Side-chain changes in a nanobody against a Brachyspira DUF2442 protein

The surface this nanobody covers on its target, a DUF2442 domain-containing protein from Brachyspira, spans helices, strands and loops and mixes acidic side chains with aromatic ones. All structures and binding outcomes here come from computation, and none has been measured.

Target sequence: MTFHKIKNVKALDNLILEIIFENEEIKYYDIKKLISEHKEFEILNDKTLFNLVKVDVGGYGISWNDDLDISCNTLYYSPS

Starting nanobody: DVQLVESGGGLVQAGGSLRLSCAASGFDFKGRYVYWGRQAPGKGREWVSDISLSGRDGYYASSVKGRFTISRDNAKNTLYLQMNNLKPEDTALYYCVKGNPYSEDLNSNVWGQGTQVTVSS

Structure prediction before any mutation:
């Protein structure tokens, strides 16, 4: 049973996240897919908010605020 | 002290549904990762599903995707697992688990006592 914990996240242009996992794997996640599936994430088109992304304590996910977050396993297993 | 109390298990025929609950106490539930694991007879522990802190993003093992739905109610300090279209291979002791933010060893997490789910064919 494994969480693919996140070491670091970096907001890039075009709503792309660079995610470094604790095993040193690097994956890129396109937030536009998330927005198309979940309208509550549409506010991330605001680049100021998008750029505030942080790794949750323990690396279990990433958050922009208390209402908008993604789990580490969603990020790890998502198609790039 | 940290407590996780699972409930909602039972005996059900294949194709049936159950809803599991996990009542959490002794920690700041809203700020902590909790997830569902299970252990089938004679097998190791298996991760089933996890959910983000806000409850907006759930992720599932391929064996249960499309049949199980995880949710959390941060106001009630409760984690849920809705299990539909149950199969005999879903028979297991189901655990609510609190993640350890400072350890890579998932077995250092806090585990509940478990609730038994038995699916008859």
């Amino acid at each position: 049973m494994t969480f693919h914990k996140i070491k670091n996240v970096k907001a890039l242009d075009n709503l792309i996240l660079e995610i470094i996992f604790e095993n040193e794997e690097i994956k890129y996640y396109d937030i536009k897919k998330l927005i198309s599936e979940h309208k509550e994430f549409e506010i991330l088109n605001d680049k100021t908010l998008f750029n505030l992304v942080k790794v949750d304590v323990g690396g279990y996910g990433i958050s922009w605020n208390d209402d908008l977050d993604i789990s580490c396993n969603t990020l790890y297993y998502s198609p790039s | 002290d940290v407590q996780l109390v699972e409930s909602g298990g039972g005996l059900v025929q294949a194709g049936g549904s159950l809803r599991l609950s996990c009542a959490a106490s002794g920690f700041d539930f809203k700020g902590r990762y909790v997830y569902w694991g299970r252990q089938a007879p004679g097998k190791g522990r298996e991760w089933v599903s996890d959910i983000s802190l806000s409850g907006r993003d759930g992720y599932y093992a391929s064996s249960v995707k499309g049949r199980f739905t995880i949710s959390r109610d941060n106001a009630k300090n409760t984690l849920y697992l809705q299990m539909n279209n149950l199969k005999p291979e879903d028979t297991a002791l189901y655990y609510c688990v609190k993640g350890n933010p400072y350890s890579e060893d998932l077995n250092s997490n806090v585990w509940g006592q478990g609730t038994q789910v038995t699916v008859s064919s």

Numbering runs sequentially along each chain, without an antibody scheme. Target residues are always marked as such, and all others belong to the binder. Each variant makes one change to the current lead, the best design so far, and is compared with it.

Problem. The starting design has no reliably modelled placement on the target, so D57 in CDR2 has no assignable contacts. What does D57S do?

Solution. It is predicted to improve binding and becomes the current lead. S57 hydrogen bonds to target E40, which suggests that a neutral hydroxyl suits a spot where aspartate would face a like charge.

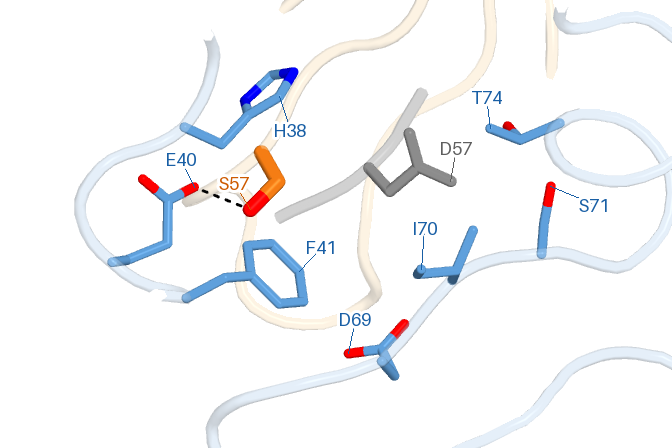
D57S near target H38, E40 and F41, with the old side chain gray, the new one orange and target residues blue. These views use one predicted model apiece and draw its polar contacts as dashes; the text goes by what most predictions agree on, which may be fewer bonds.

Problem. S52 in CDR2 just grazes target D69. How does S52K fare?

Solution. The change is predicted to impair binding severely, and no dependable complex emerges. Despite the acid nearby, lysine may be too long for this space.

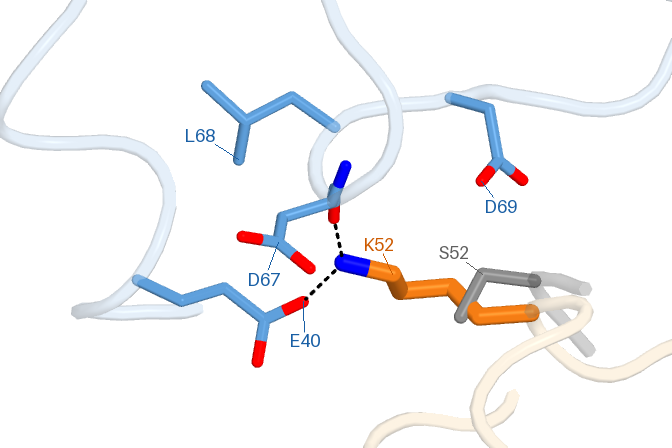
S52K beside target E40, D67 and D69.

Problem. Y59 in CDR2 rests against target L34, H38 and T74. What follows from Y59L?

Solution. Impaired binding is predicted, with the nanobody's placement left uncertain. Leucine is hydrophobic, but its branched shape probably cannot stand in for a flat ring.

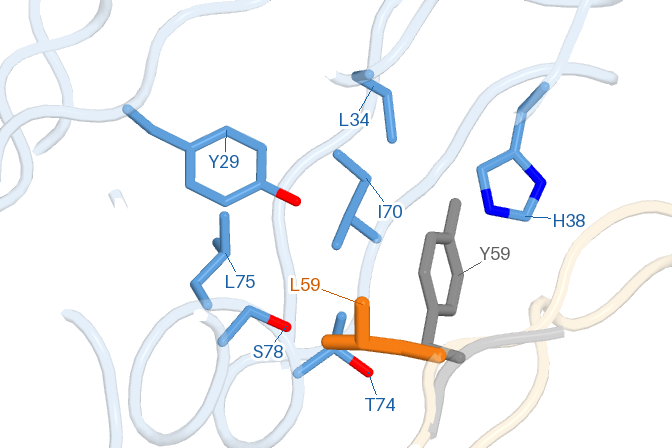
Y59L laid onto the earlier pose, near target L34, H38 and T74.

Problem. With Y59 still against target L34, H38 and T74, what about Y59H?

Solution. Predicted binding is about the same, so tyrosine stays. H59 packs only against target T74, while S57 gains contact with target H38 and loses its hydrogen bond to target E40. A smaller ring appears to be enough.

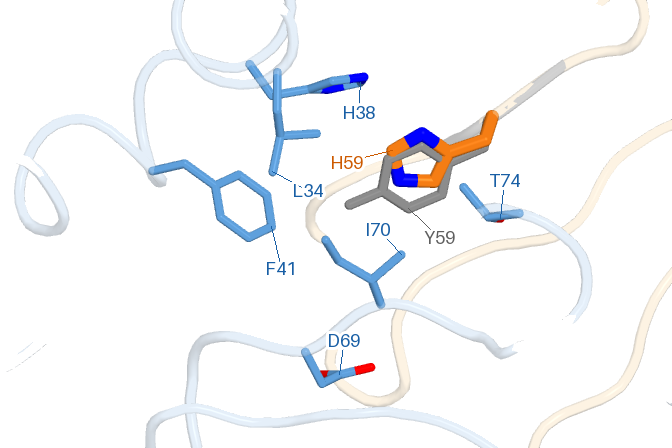
Y59H among target L34, H38, F41 and T74.

Problem. Y33 in CDR1 lies against target Y60, G61, D69, I70 and S71 and hydrogen bonds to that aspartate. What is the effect of Y33Q?

Solution. This variant is predicted to impair binding and has no trustworthy pose. Glutamine can form hydrogen bonds but likely lacks the ring's broad packing surface.

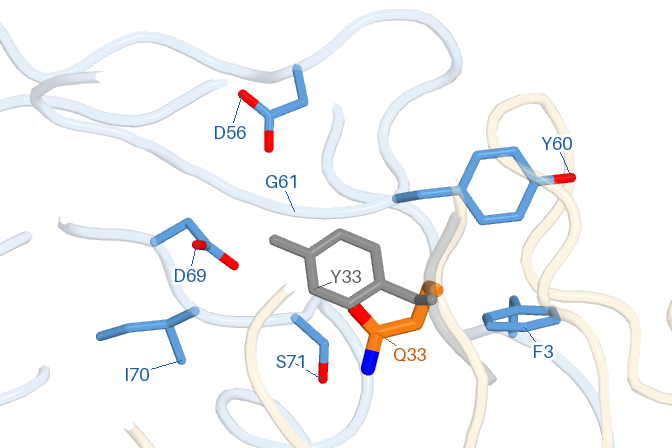
Y33Q laid onto the earlier pose, near target Y60, G61 and D69.

Problem. G58 in CDR2 makes only faint contact with target H38. How does G58S compare?

Solution. Serine is predicted to impair binding, and its contacts cannot be assigned. The loop may need glycine's backbone freedom.

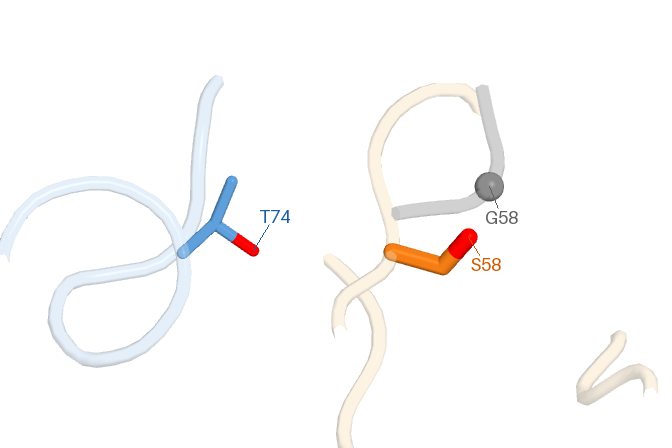
G58S beside target T74.

Problem. Y35 in CDR1 leans on target M1 and F3. What happens with Y35R?

Solution. Binding is predicted to be greatly impaired, with no convincing docked arrangement. A charged group is plausibly a poor partner for these nonpolar side chains.

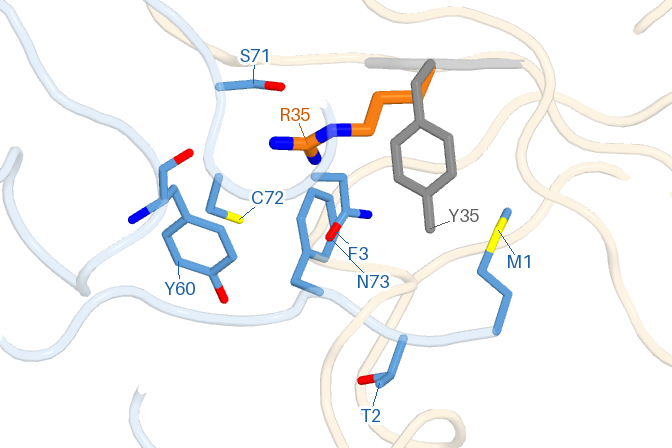
Y35R laid onto the earlier pose, near target M1, T2 and F3.

Problem. Y59S puts a small hydroxyl side chain where tyrosine meets target L34, H38 and T74. What is the result?

Solution. It is predicted to impair binding sharply, and the pose becomes unreliable. Taken with leucine and histidine, serine suggests that the ring matters more than the hydroxyl.

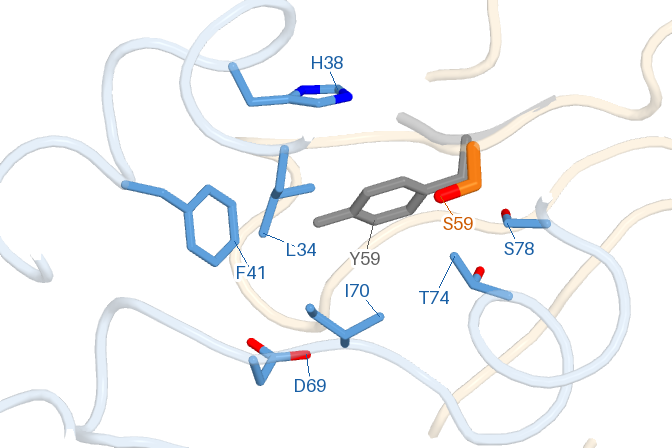
Y59S laid onto the earlier pose, near target L34, H38, F41 and T74.

Problem. P101 in CDR3 sits against target Y60. What does P101A do?

Solution. It leaves predicted binding essentially unchanged, and proline is retained. Alanine hardly reaches target Y60, but Y102 gains packing against target V57, which may compensate.

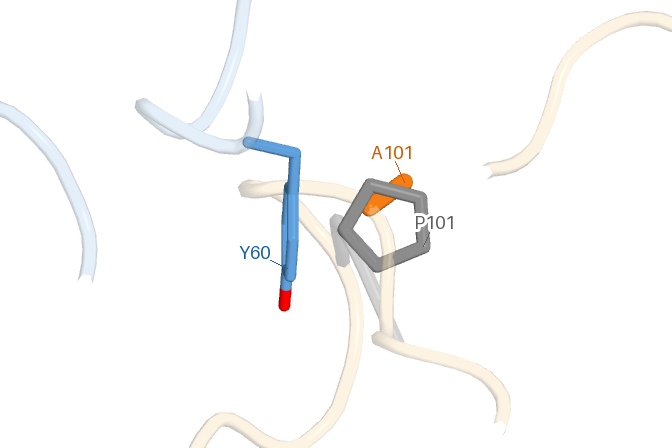
P101A beside target Y60.

Problem. Y33 covers the patch around target Y60 and G61 and hydrogen bonds to target D69. How does Y33N fare?

Solution. Asparagine is predicted to impair binding, leaving no well-defined complex. Both amides fall short, which points to a need for the aromatic ring.

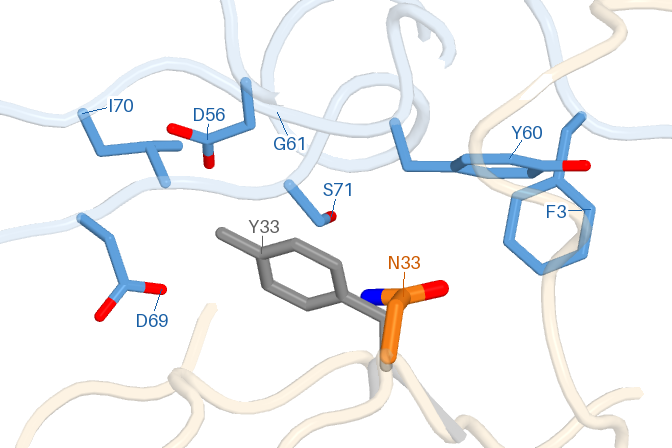
Y33N laid onto the earlier pose, near target Y60, G61 and D69.

Problem. G99 in CDR3 brushes target F3 and Y60. What comes of G99Y?

Solution. The prediction is impaired binding, without a reliable placement. Although the neighbours are aromatic, an added ring may crowd them or distort the loop.

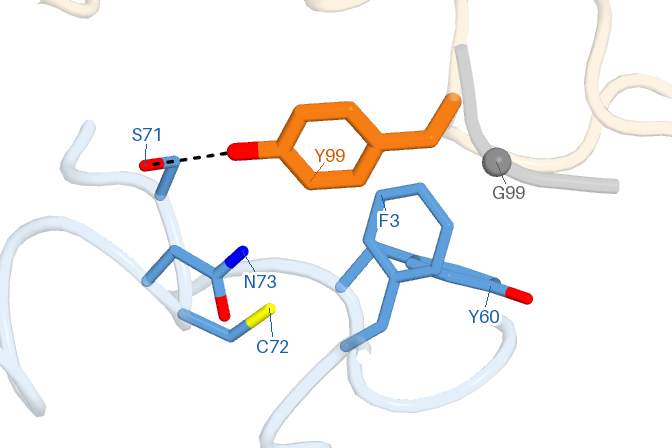
G99Y among target F3, Y60 and N73.

Problem. L53 in CDR2 packs against target D69 and hydrogen bonds to it through the binder's backbone. What is the effect of L53A?

Solution. It is predicted to improve binding greatly and is carried forward. A53 keeps the backbone bond. R32 gains a salt bridge to target D56 and a hydrogen bond to the backbone of target N65, though it also nears the like charge of target K54. Y33 loses its bond to target D69 and its contact with target I70, and K65 loses a salt bridge to target E37. Removing bulk may let CDR1 settle more favorably.

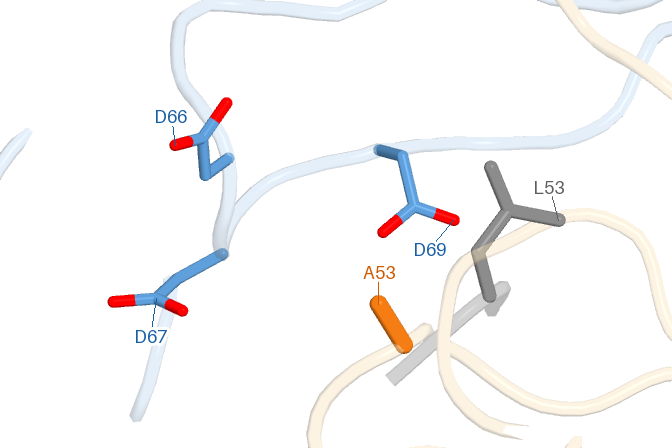
L53A beside target D66, D67 and D69.

Problem. In the current lead, G58 still only skims target H38. What does G58L do?

Solution. Leucine is predicted to impair binding heavily, and no credible pose remains. With both a polar and a nonpolar replacement disfavored, glycine's flexibility or small size seems important.

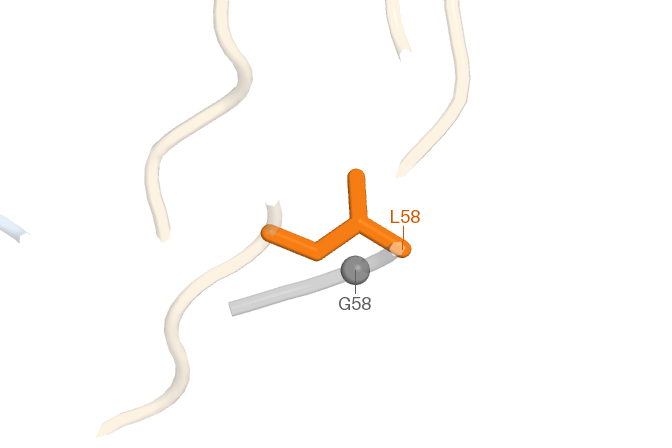
G58L, with no target residue close enough to be drawn.

Problem. S57 now hydrogen bonds to target H38 and E40 and packs against that histidine. How does S57H compare?

Solution. A large impairment of binding is predicted. H57 keeps the bond to target E40 and packs against target E40 and F41, but leaves target H38. Elsewhere K65 pairs with target E37, N109 meets target F3 and W111 meets target M1, while R32 parts from target K54, D56 and N65. The larger side chain may shift the nanobody at the expense of more valuable contacts.

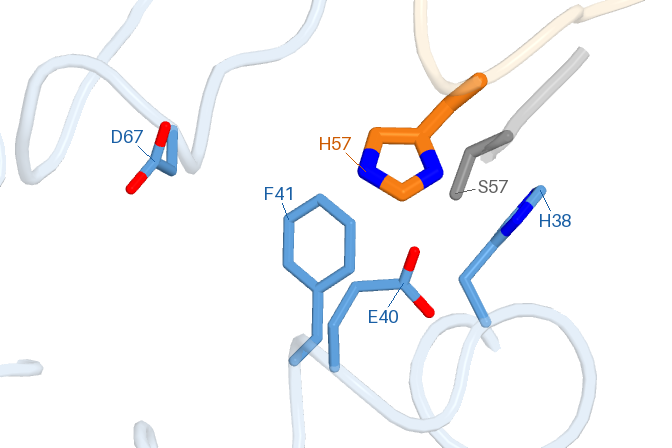
S57H among target H38, E40 and F41.

Problem. S103 in CDR3 lightly touches target V57, G58 and Y60. What happens with S103I?

Solution. This change is predicted to impair binding. Isoleucine touches the same residues just as lightly. V97 gains packing against target F3 and N109 bonds to and packs against target Y60, while E104 loses contact with target G58. These contacts do not clearly explain the result.

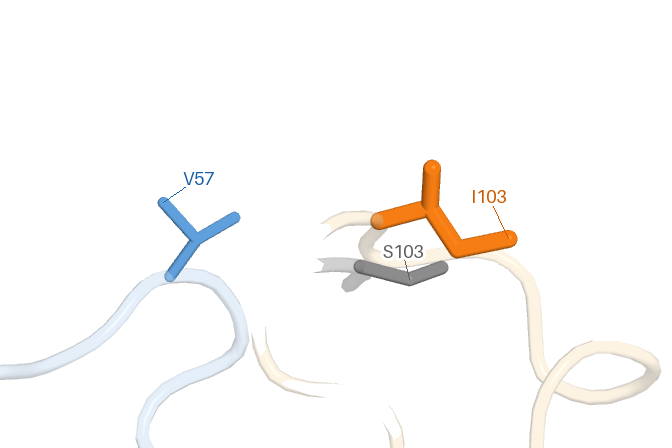
S103I beside target V57.

Problem. Y59F removes the hydroxyl from the ring that meets target L34, H38 and T74. What is the outcome?

Solution. Phenylalanine is predicted to improve binding and joins the current lead. It keeps those contacts and adds target F41. K65 regains its salt bridge to target E37, while Y33 loses a bond to the backbone of target I62, and E104 and L106 lose packing against target G58 and F3, respectively. This largely nonpolar patch probably prefers a ring without a polar tip.

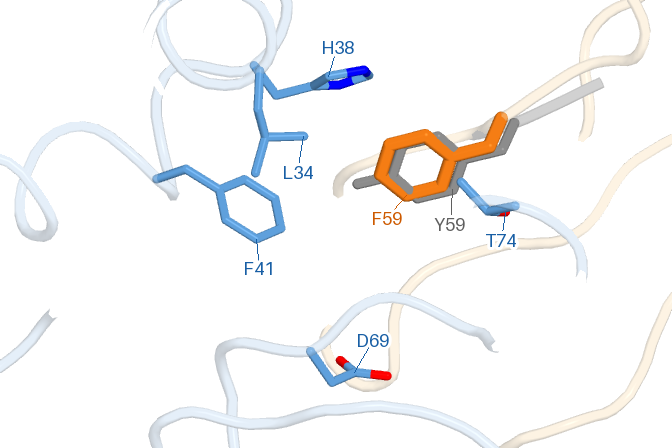
Y59F among target L34, H38, F41 and T74.

Problem. N109 in CDR3 contacts target F3 and hydrogen bonds to target Y60. How does N109E fare?

Solution. Predicted binding holds about level, and the change is not adopted. Glutamate keeps both interactions and adds packing against target Y60, while R32 gains a bond to the backbone of target D66. Either polar side chain seems able to serve.

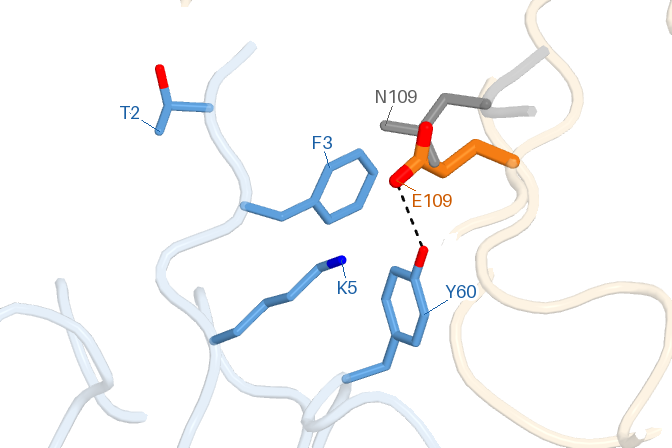
N109E near target F3, K5 and Y60.

Problem. Y35 now packs against target F3 and hydrogen bonds to the backbone of target T2. What follows from Y35K?

Solution. Lysine is predicted to impair binding markedly. It lies against target M1 and F3, but the hydrogen bond is gone. As with arginine, a flexible cation appears to replace tyrosine poorly here.

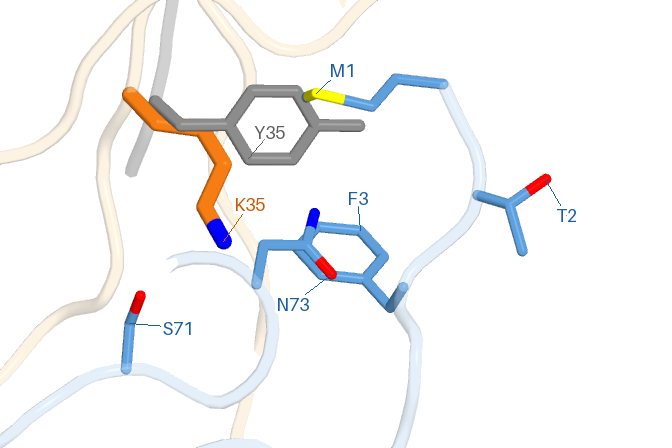
Y35K near target M1, T2 and F3.

Problem. A53 engages target D69 through a backbone hydrogen bond. What does A53K do?

Solution. Binding is predicted to be impaired. K53 keeps that bond, packs against target D69 and forms a salt bridge with target D56. Y33 regains its contacts with target D69 and I70, and S57 meets target F41. However, R32 loses its own bridge to target D56, and S52 and S54 lose their bonds to target E40. Lysine seems to displace an existing partner and, like leucine, may be too bulky.

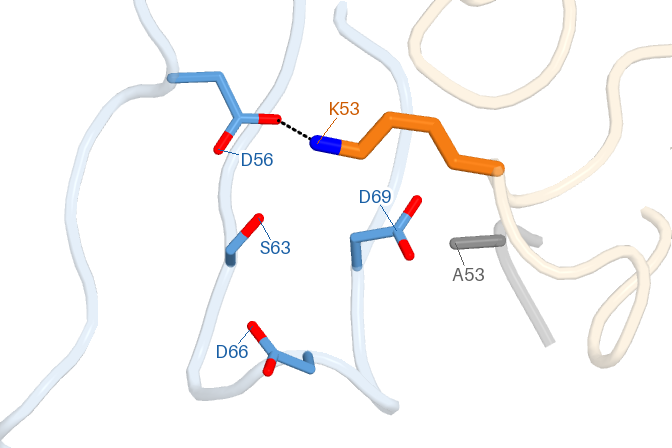
A53K near target D56, S63, D66 and D69.

The best design overall combines L53A, D57S and Y59F. It is predicted to bind far better than the start, and its interface is modelled with confidence.

Final nanobody: DVQLVESGGGLVQAGGSLRLSCAASGFDFKGRYVYWGRQAPGKGREWVSDISASGRSGFYASSVKGRFTISRDNAKNTLYLQMNNLKPEDTALYYCVKGNPYSEDLNSNVWGQGTQVTVSS

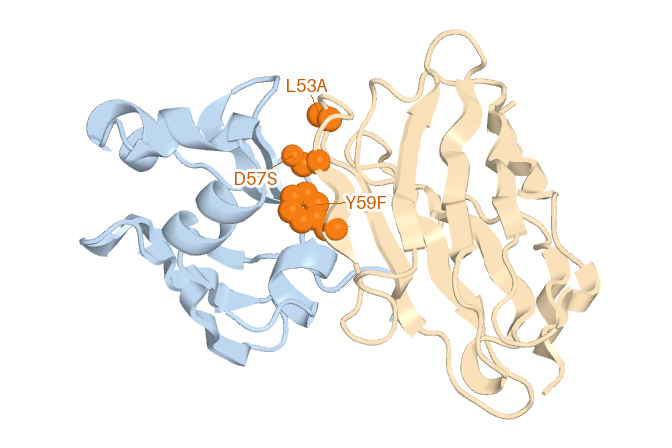
The whole final complex, with the target pale blue, the binder pale orange and the side chains that differ from the start as orange spheres.

For this target, the predictions favor aromatic packing surrounded by polar contacts. Tyrosine is preferred at binder position 33, against target D56, Y60, G61 and S71, and at 35, beside target T2 and F3. Position 59 favors a ring against target L34, H38, F41 and T74, with phenylalanine the best of those tried. W47 against target N73, T74 and Y77, V97 against target F3, and D50 bonded to target S71 and T74 also form part of the modelled interface, though no variant tests them.

Near the target's acids, the predictions favor small CDR2 residues: serine at 52 and 57 to bond with target E40, alanine at 53 and glycine at 58. R32, R56 and K65 already supply salt bridges to target D56, E40 and E37, respectively. Position 101 tolerates alanine, and 109 tolerates glutamate. The changes to avoid, by these predictions, are removing the rings at 33, 35 or 59, adding lysine at 52 or 53, placing aspartate at 57, and adding bulk at 57, 58, 99 or 103.